Scientist: Which surface of the target, a DUF2511 domain-containing protein, does this nanobody cover?

Colleague: Mainly a helix bearing acidic and hydrophobic side chains, along with a neighbouring short helix, strand and loops. All structures and outcomes here are computed, and none comes from a binding measurement.

Scientist: The target sequence is MKRKLFLALLLTISFGASSAEKTQDLDGAKFGKDWPLTFEKAKISCVNRAYAFVYDIKTDDRYPLNGMARDAVKSGKMEGSNLDDVWKDNPDYEGVKISISPLIDAATELCN

The starting nanobody is QVQLQESGGGLVQAGGSLRLSCTYSGQTSRIYKLGWFRQAPGKERETVATINWVIDSTQYADAVKGRFTISRDNAKDTVYLEMNSLKPEDTAVYYCASALFGGRSGGPYNWGQGTQVTVSS

The predicted pose of the binder on its target:
């Protein structure tokens, strides 16, 4: 019994390390045609002051935004789904995606 | 394209206050972030304060926290920098800059002409 209490204390220390992720909810409807994702209820994230992600709030699926996050997901070092599956085409320019630069900027700003 | 016009710079004694204004015009619906930057003689340009419209947040350089406040007035297409408790170290040319939807990631702000702030001891 008393050894389980010491293990619970160690788990609370582990929670401090997991707090390296900063998040904020976004409503894509507020950005009109400039919103780049197929889902509008989103949560942007900055992990370890370097990795920018976005979550679909309804599914909790996570997508890498910046180059570091995309590389980490591709190499299997971090969890994430393929951004191309949810990244809208630009209706004004054939073969071009709607820019995700505002989401990258906002997510990286969370870690400042 | 977006045009930025700074105003409100000048000479002030240490401990005094100034309010800078940045009026934006043109394709302003594409602006998602505005910032104030400064460059002192012999130094590199540095960020002073930013306001991000995507996440409704403000950020400040450590040297100005608690003394400077950035704000916006959408009705006047203007972003302000309220500068209080001014120090000689705050002497610089202050620039307004904007980031636009469809711009390059992390890439260059669209810049104003700058306004001089001089703080005398």
């Amino acid at each position: 019994m008393k050894r389980k209490l010491f293990l619970a204390l160690l788990l609370t220390i582990s929670f401090g390390a997991s707090s390296a992720e900063k998040t904020q909810d976004l409503d894509g409807a507020k950005f009109g045609k400039d919103w780049p994702l197929t889902f509008e209820k989103a949560k942007i994230s900055c992990v370890n002051r370097a990795y920018a992600f976005v979550y679909d709030i309804k599914t909790d699926d996570r997508y890498p935004l910046n180059g570091m996050a995309r590389d980490a997901v591709k190499s299997g070092k971090m969890e994430g789904s393929n951004l191309d599956d949810v990244w809208k085409d630009n209706p004004d320019y054939e073969g071009v995606k709607i820019s995700i630069s505002p989401l990258i900027d906002a997510a990286t700003e969370l870690c400042n | 394209q977006v045009q930025l016009q700074e105003s409100g710079g000048g000479l002030v004694q240490a401990g005094g206050s100034l309010r800078l204004s940045c009026t934006y015009s043109g394709q302003t619906s594409r602006i998602y972030k505005l910032g104030w930057f400064r460059q002192a003689p012999g130094k590199e340009r540095e960020t002073v304060a930013t306001i991000n419209w995507v996440i409704d947040s403000t950020q400040y350089a450590d040297a100005v926290k608690g003394r400077f406040t950035i704000s916006r007035d959408n009705a006047k297409d203007t972003v302000y920098l309220e500068m209080n408790s001014l120090k000689p170290e705050d002497t610089a040319v202050y620039y307004c800059a904007s980031a636009l939807f469809g711009g390059r990631s992390g890439g260059p702000y669209n810049w104003g002409q700058g306004t001089q702030v001089t703080v005398s001891s």

Numbering runs sequentially along each chain, with no antibody scheme. Each step makes one replacement in the nanobody and is compared with the reference, the best design so far. What does p.Phe101Tyr in CDR3 do?

Colleague: It is predicted to be deleterious. Phe101 rests against the target's Phe31, Asp34 and Pro102, whereas the tyrosine variant cannot be placed reliably. The added hydroxyl may be hard to accommodate in this largely nonpolar spot.

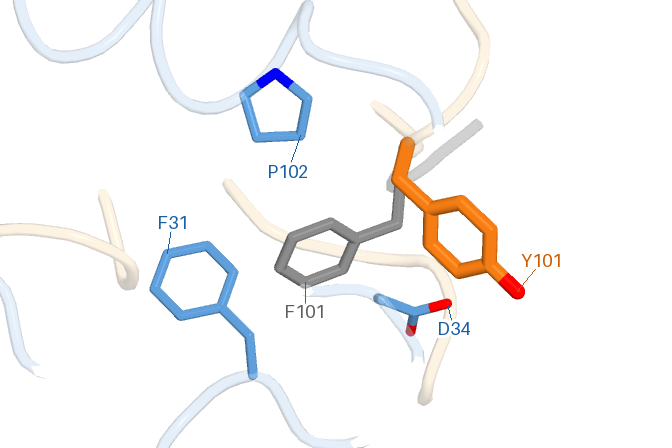
p.Phe101Tyr beside target Phe31, Asp34 and Pro102, with the old side chain gray, the new one orange and target residues blue. These views use one predicted model apiece and draw its polar contacts as dashes; some don't hold up in repeat predictions, and the text doesn't count them.

Scientist: And p.Val54Met in CDR2?

Colleague: Predicted affinity rises sharply, making this the new reference. Valine contacts the target's Leu26, Phe31 and Ala106; methionine trades Phe31 for Pro102. Its longer, flexible chain probably fits this hydrophobic patch better. Elsewhere, binder Phe101 gains target Trp35, and the backbone of binder Gly103 hydrogen-bonds to target Asn90.

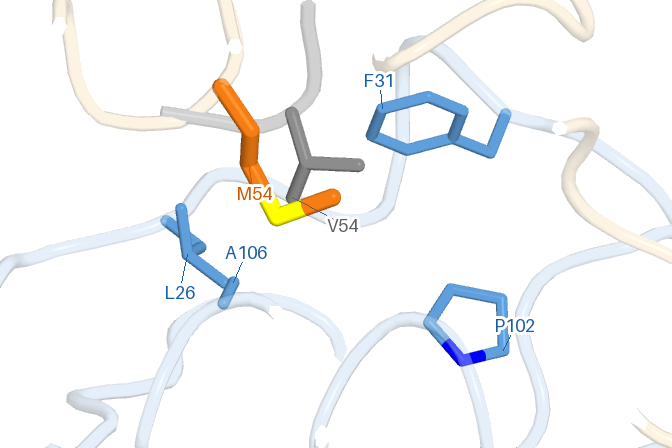
p.Val54Met with target Leu26, Phe31, Pro102 and Ala106.

Scientist: With Met54 in place, how does p.Phe101Pro fare?

Colleague: It is predicted to be strongly deleterious. Phenylalanine now lies against target Phe31, Trp35, Pro36, Pro102 and Leu103, but proline yields no trustworthy pose. Its constrained backbone may distort CDR3.

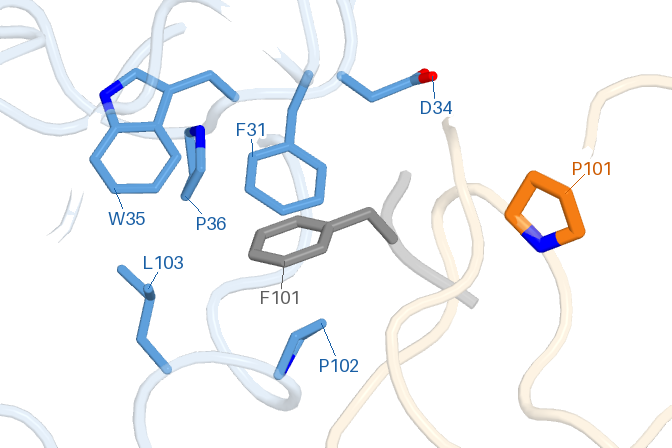
p.Phe101Pro laid onto the earlier design's pose, with target Phe31, Asp34, Trp35, Pro36, Pro102 and Leu103.

Scientist: What about p.Gly103Pro, further along that loop?

Colleague: Predicted affinity falls. Glycine's backbone hydrogen-bonds to target Asn90 and to the backbone of target Ser99, while proline only grazes those two and Tyr93. Binder Arg104 also leaves Tyr93, though binder Gln59 gains target Asn112. Proline lacks an amide hydrogen and glycine's flexibility, which could explain the lost bonds.

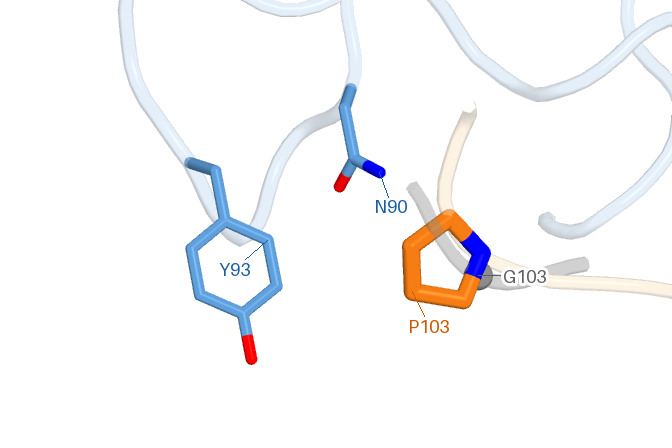
p.Gly103Pro with target Asn90 and Tyr93.

Scientist: What happens with p.Lys33Glu in CDR1?

Colleague: There is a large fall in predicted affinity. Lysine forms salt bridges with Asp105 and Glu109 on the target helix; glutamate puts a negative charge beside both, presumably repelling them. The binder also loses hydrogen bonds from Ser57 to target Glu109 and from Gly103 to target Asn90, and Phe101's contact with target Leu103.

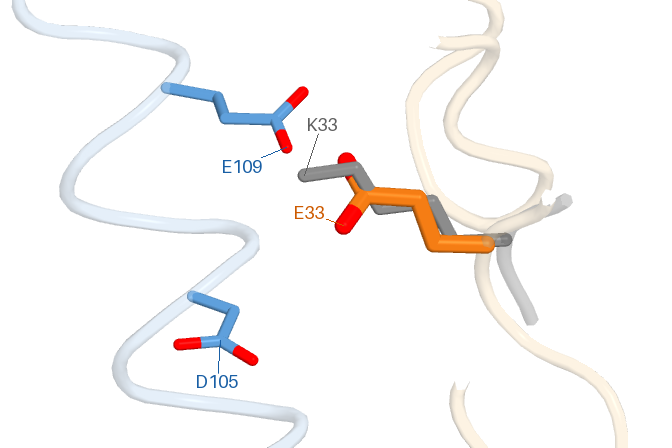
p.Lys33Glu with target Asp105 and Glu109.

Scientist: And p.Phe101Leu?

Colleague: That is predicted to be neutral, so the reference stays. Leucine keeps target Phe31 and Pro102 and adds Asp34, but gives up Trp35, Pro36 and Leu103. Binder Ile55 gains a backbone hydrogen bond to target Gln24. An aromatic ring appears dispensable at 101.

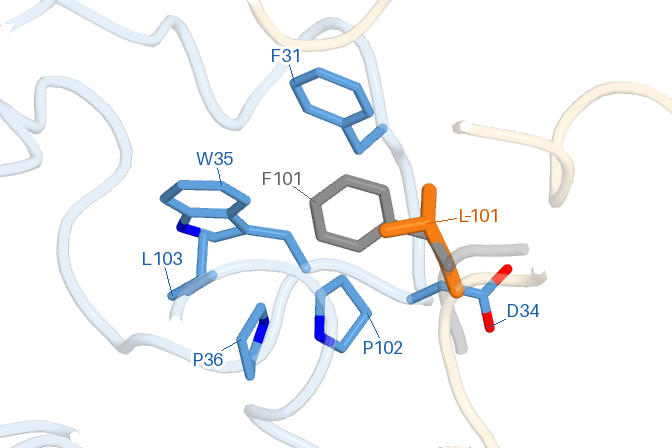
p.Phe101Leu with target Phe31, Asp34, Trp35, Pro36, Pro102 and Leu103.

Scientist: Does p.Gly106Thr in CDR3 change anything?

Colleague: Predicted affinity holds about level. Glycine's backbone hydrogen-bonds to target Ser99, whereas threonine makes no lasting contact, and binder Gly103 loses its bond to target Asn90. Those two bonds seem to contribute little, or their loss is offset.

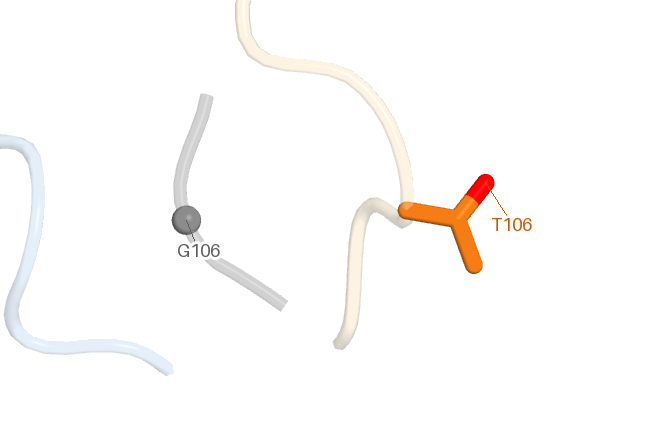
p.Gly106Thr with the old binder laid onto the new pose and no target residue close enough to draw.

Scientist: How about p.Trp53Leu in CDR2?

Colleague: It is predicted to be beneficial and joins Met54 in the reference. Neither side chain touches the target consistently, so contacts don't explain the gain. An effect on the loop's own shape is one possibility.

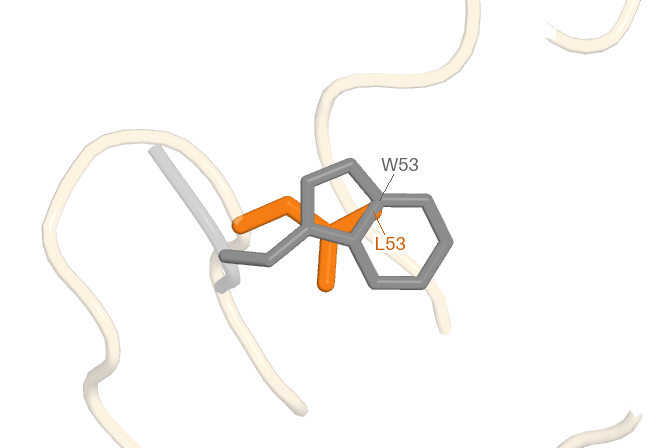
p.Trp53Leu, with no target residue close enough to draw.

Scientist: What comes of p.Ser105Val in CDR3?

Colleague: The prediction is neutral, and serine stays. Both residues merely brush target Ser99, so exchanging a polar group for a nonpolar one probably has little to act on.

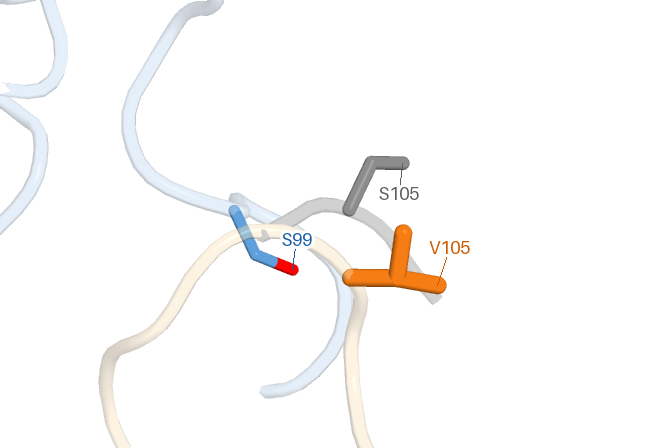
p.Ser105Val with target Ser99.

Scientist: And p.Ser57Arg in CDR2?

Colleague: Predicted affinity is essentially unchanged. Serine hydrogen-bonds to target Glu109; arginine instead lies against target Leu110 and bonds to its backbone. It forms no salt bridge despite the nearby acid, and the exchange looks roughly even.

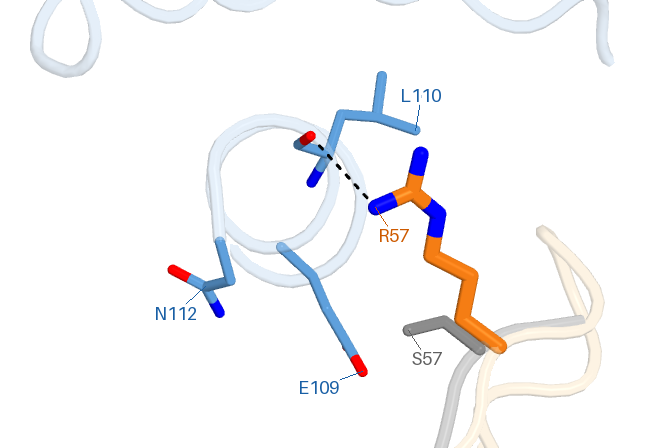
p.Ser57Arg with target Glu109, Leu110 and Asn112.

Scientist: What does p.Phe101Thr do?

Colleague: It is predicted to be deleterious. Threonine touches target Asp34 and Pro102 and hydrogen-bonds to Asp34, but loses Phe31, Trp35, Pro36 and Leu103. Binder Lys33 also loses its salt bridge to target Asp105. The binder's Met54, Gln59 and Gly106 gain contacts with target Phe31, Asn112 and Ser101 respectively, apparently too little to offset a polar group in a hydrophobic site.

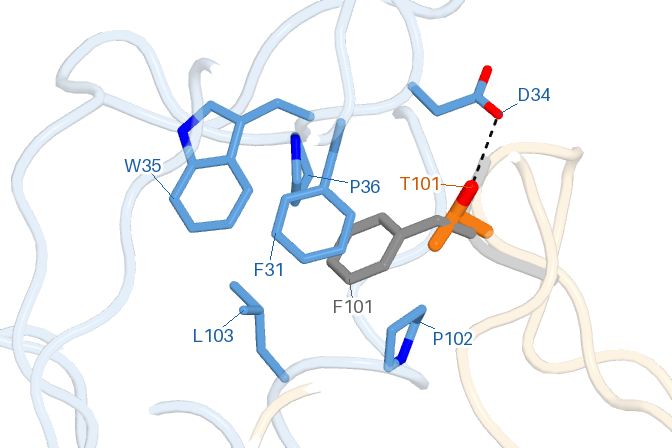
p.Phe101Thr with target Phe31, Asp34, Trp35, Pro36, Pro102 and Leu103.

Scientist: And p.Phe101Val?

Colleague: Predicted affinity rises, and Val101 enters the reference. Valine keeps target Phe31, Asp34 and Pro102 while giving up Trp35, Pro36 and Leu103. Binder Arg30 now rests against target Asp34, and binder Met54 against target Phe31. Valine resembles threonine with a methyl in place of the hydroxyl, which suggests that nonpolar character matters. Its compactness may let its neighbours settle closer, though leucine touched the same target residues without a gain.

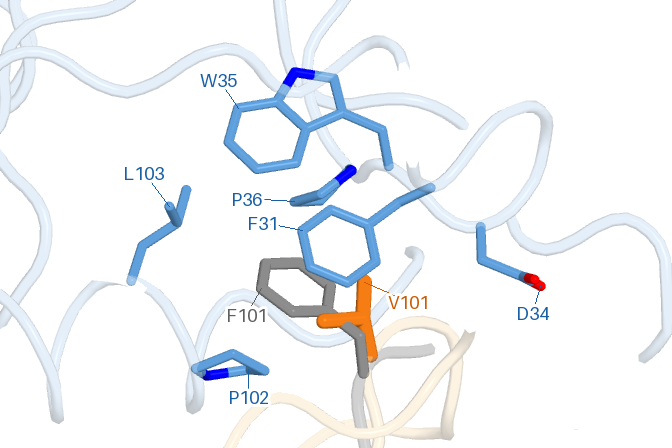
p.Phe101Val with target Phe31, Asp34, Trp35, Pro36, Pro102 and Leu103.

Scientist: How does p.Asn52Trp in CDR2 compare?

Colleague: It is predicted to be strongly deleterious. Asparagine sits against target Glu109 and hydrogen-bonds to it, whereas with tryptophan the binder's placement becomes uncertain. The bulky ring probably has no room against the helix.

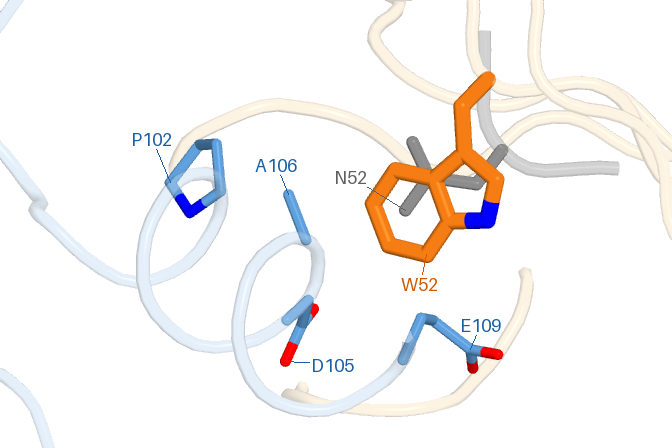
p.Asn52Trp with target Pro102, Asp105, Ala106 and Glu109.

Scientist: What about p.Leu53Ile?

Colleague: That one is predicted to be neutral, so leucine remains. Both isomers only skim target Lys30, and a new backbone hydrogen bond from binder Gly106 to target Ser99 brings no evident gain. Either aliphatic shape seems acceptable.

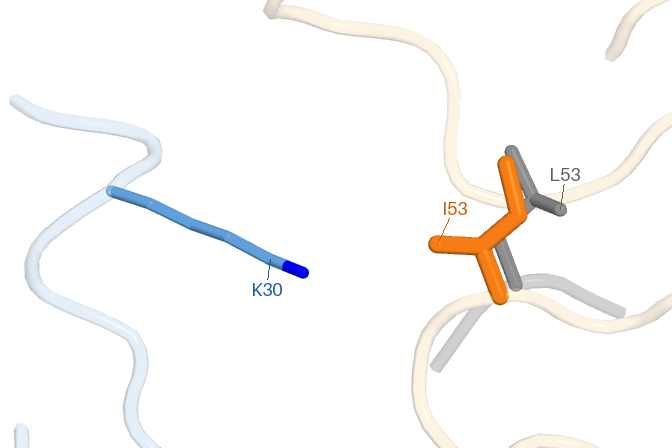
p.Leu53Ile with target Lys30.

Scientist: And p.Met54Val, which restores the starting residue?

Colleague: Predicted affinity falls steeply. Valine retains target Leu26, Phe31 and Ala106 but misses Pro102. Binder Arg30 loses its packing with target Asp34, Val101 its contact with target Phe31, and Gly103 its backbone bond to target Ser99. Methionine is thus favoured in both backgrounds, plausibly because its reach helps seat all three loops.

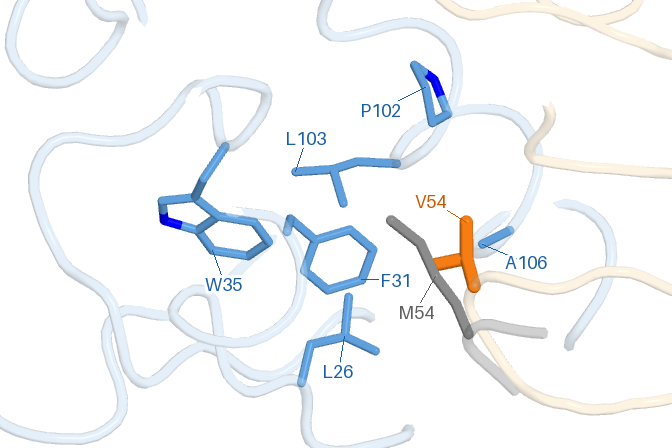
p.Met54Val with target Leu26, Phe31, Trp35, Pro102, Leu103 and Ala106.

Scientist: What is the effect of p.Lys33Ile?

Colleague: It is predicted to be highly deleterious. Isoleucine touches target Asp105 but forms neither salt bridge. Binder Met54 shifts from target Phe31 and Ala106 to Trp35, and binder Arg30 loses its packing with target Asp34. Together with the glutamate result, this suggests that the site needs a positive charge, beyond simply avoiding a negative one.

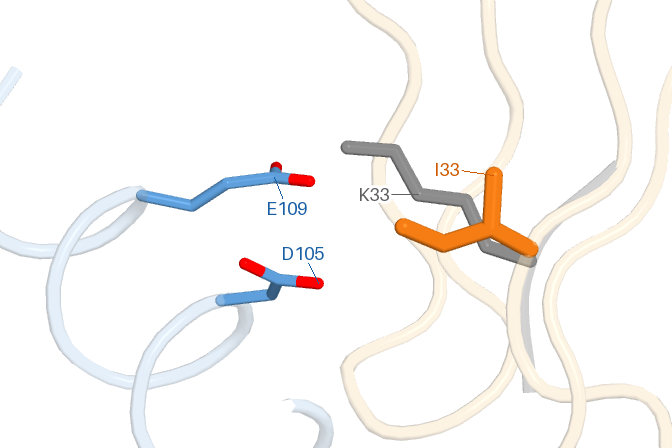
p.Lys33Ile with target Asp105 and Glu109.

Scientist: And p.Ile55Phe in CDR2?

Colleague: The fall in predicted affinity is large. Isoleucine nestles among target Gln24, Ala106, Glu109 and Leu110, while phenylalanine gives no dependable pose. The ring is hydrophobic too, but probably too large or flat for this niche.

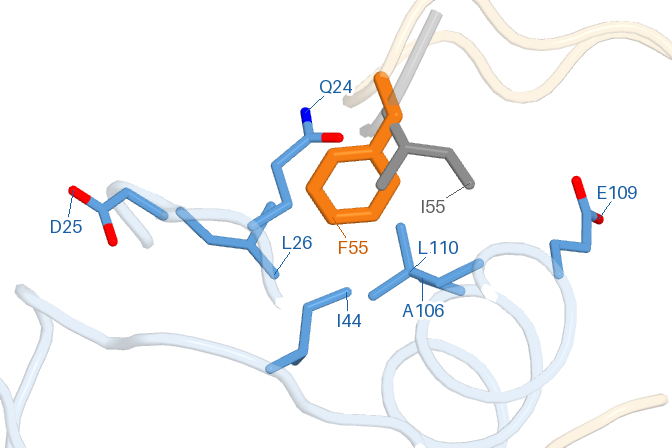
p.Ile55Phe laid onto the earlier design's pose, with target Gln24, Asp25, Leu26, Ile44, Ala106, Glu109 and Leu110.

Scientist: What does p.Arg30Tyr in CDR1 do?

Colleague: It is predicted to be strongly deleterious. Arginine lies along target Asp34 and forms a salt bridge with it; tyrosine only grazes the target's Lys33 and Asp34. Binder Gly103 also loses its backbone bond to target Ser99. The missing charge pair is the likeliest cause.

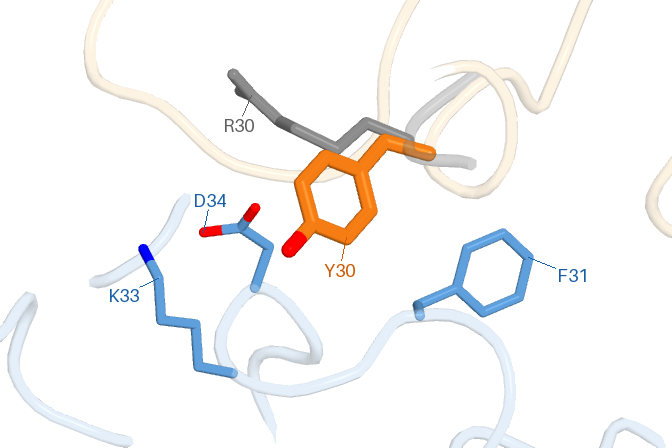
p.Arg30Tyr with target Phe31, Lys33 and Asp34.

Scientist: Which design is best overall?

Colleague: The one carrying p.Trp53Leu + p.Val54Met + p.Phe101Val. Its predicted affinity is far above the start's, and its interface is modelled with confidence.

Its sequence is QVQLQESGGGLVQAGGSLRLSCTYSGQTSRIYKLGWFRQAPGKERETVATINLMIDSTQYADAVKGRFTISRDNAKDTVYLEMNSLKPEDTAVYYCASALVGGRSGGPYNWGQGTQVTVSS

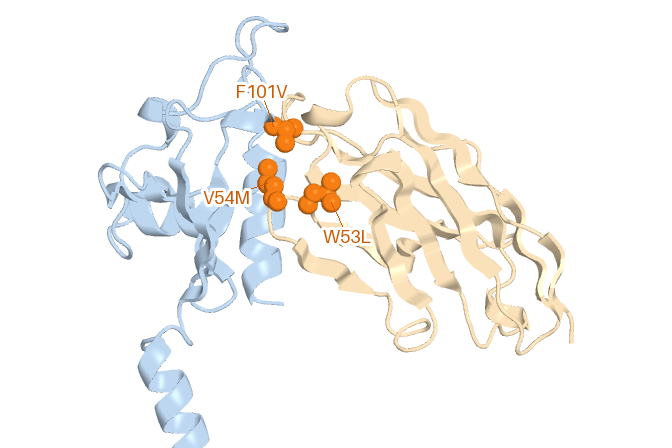
The whole final complex, with the target pale blue, the binder pale orange and side chains that differ from the start as orange spheres.

Scientist: So what does this target want from a binder?

Colleague: The predictions favour positive charges facing its acids: binder Arg30 at target Asp34, and binder Lys33 between target Asp105 and Glu109. The small, polar binder Asn52 also bonds to Glu109, and binder Tyr32, never varied, bonds to Asp105.

The hydrophobic surface is best served by well-fitted nonaromatic side chains. The binder's long Met54 spans target Leu26, Phe31, Pro102 and Ala106, its branched Ile55 sits by target Ala106 and Leu110, and its compact Val101 meets target Phe31 and Pro102. Binder Gly103 supplies a backbone bond to target Ser99. Leucine or isoleucine is preferred to tryptophan at binder position 53, while 57, 105 and 106 tolerate the replacements tried.

In the binder, the predictions argue against removing either positive charge, shortening Met54 to valine, and placing bulky rings at 52 or 55, a hydroxyl at 101, or proline at 101 or 103.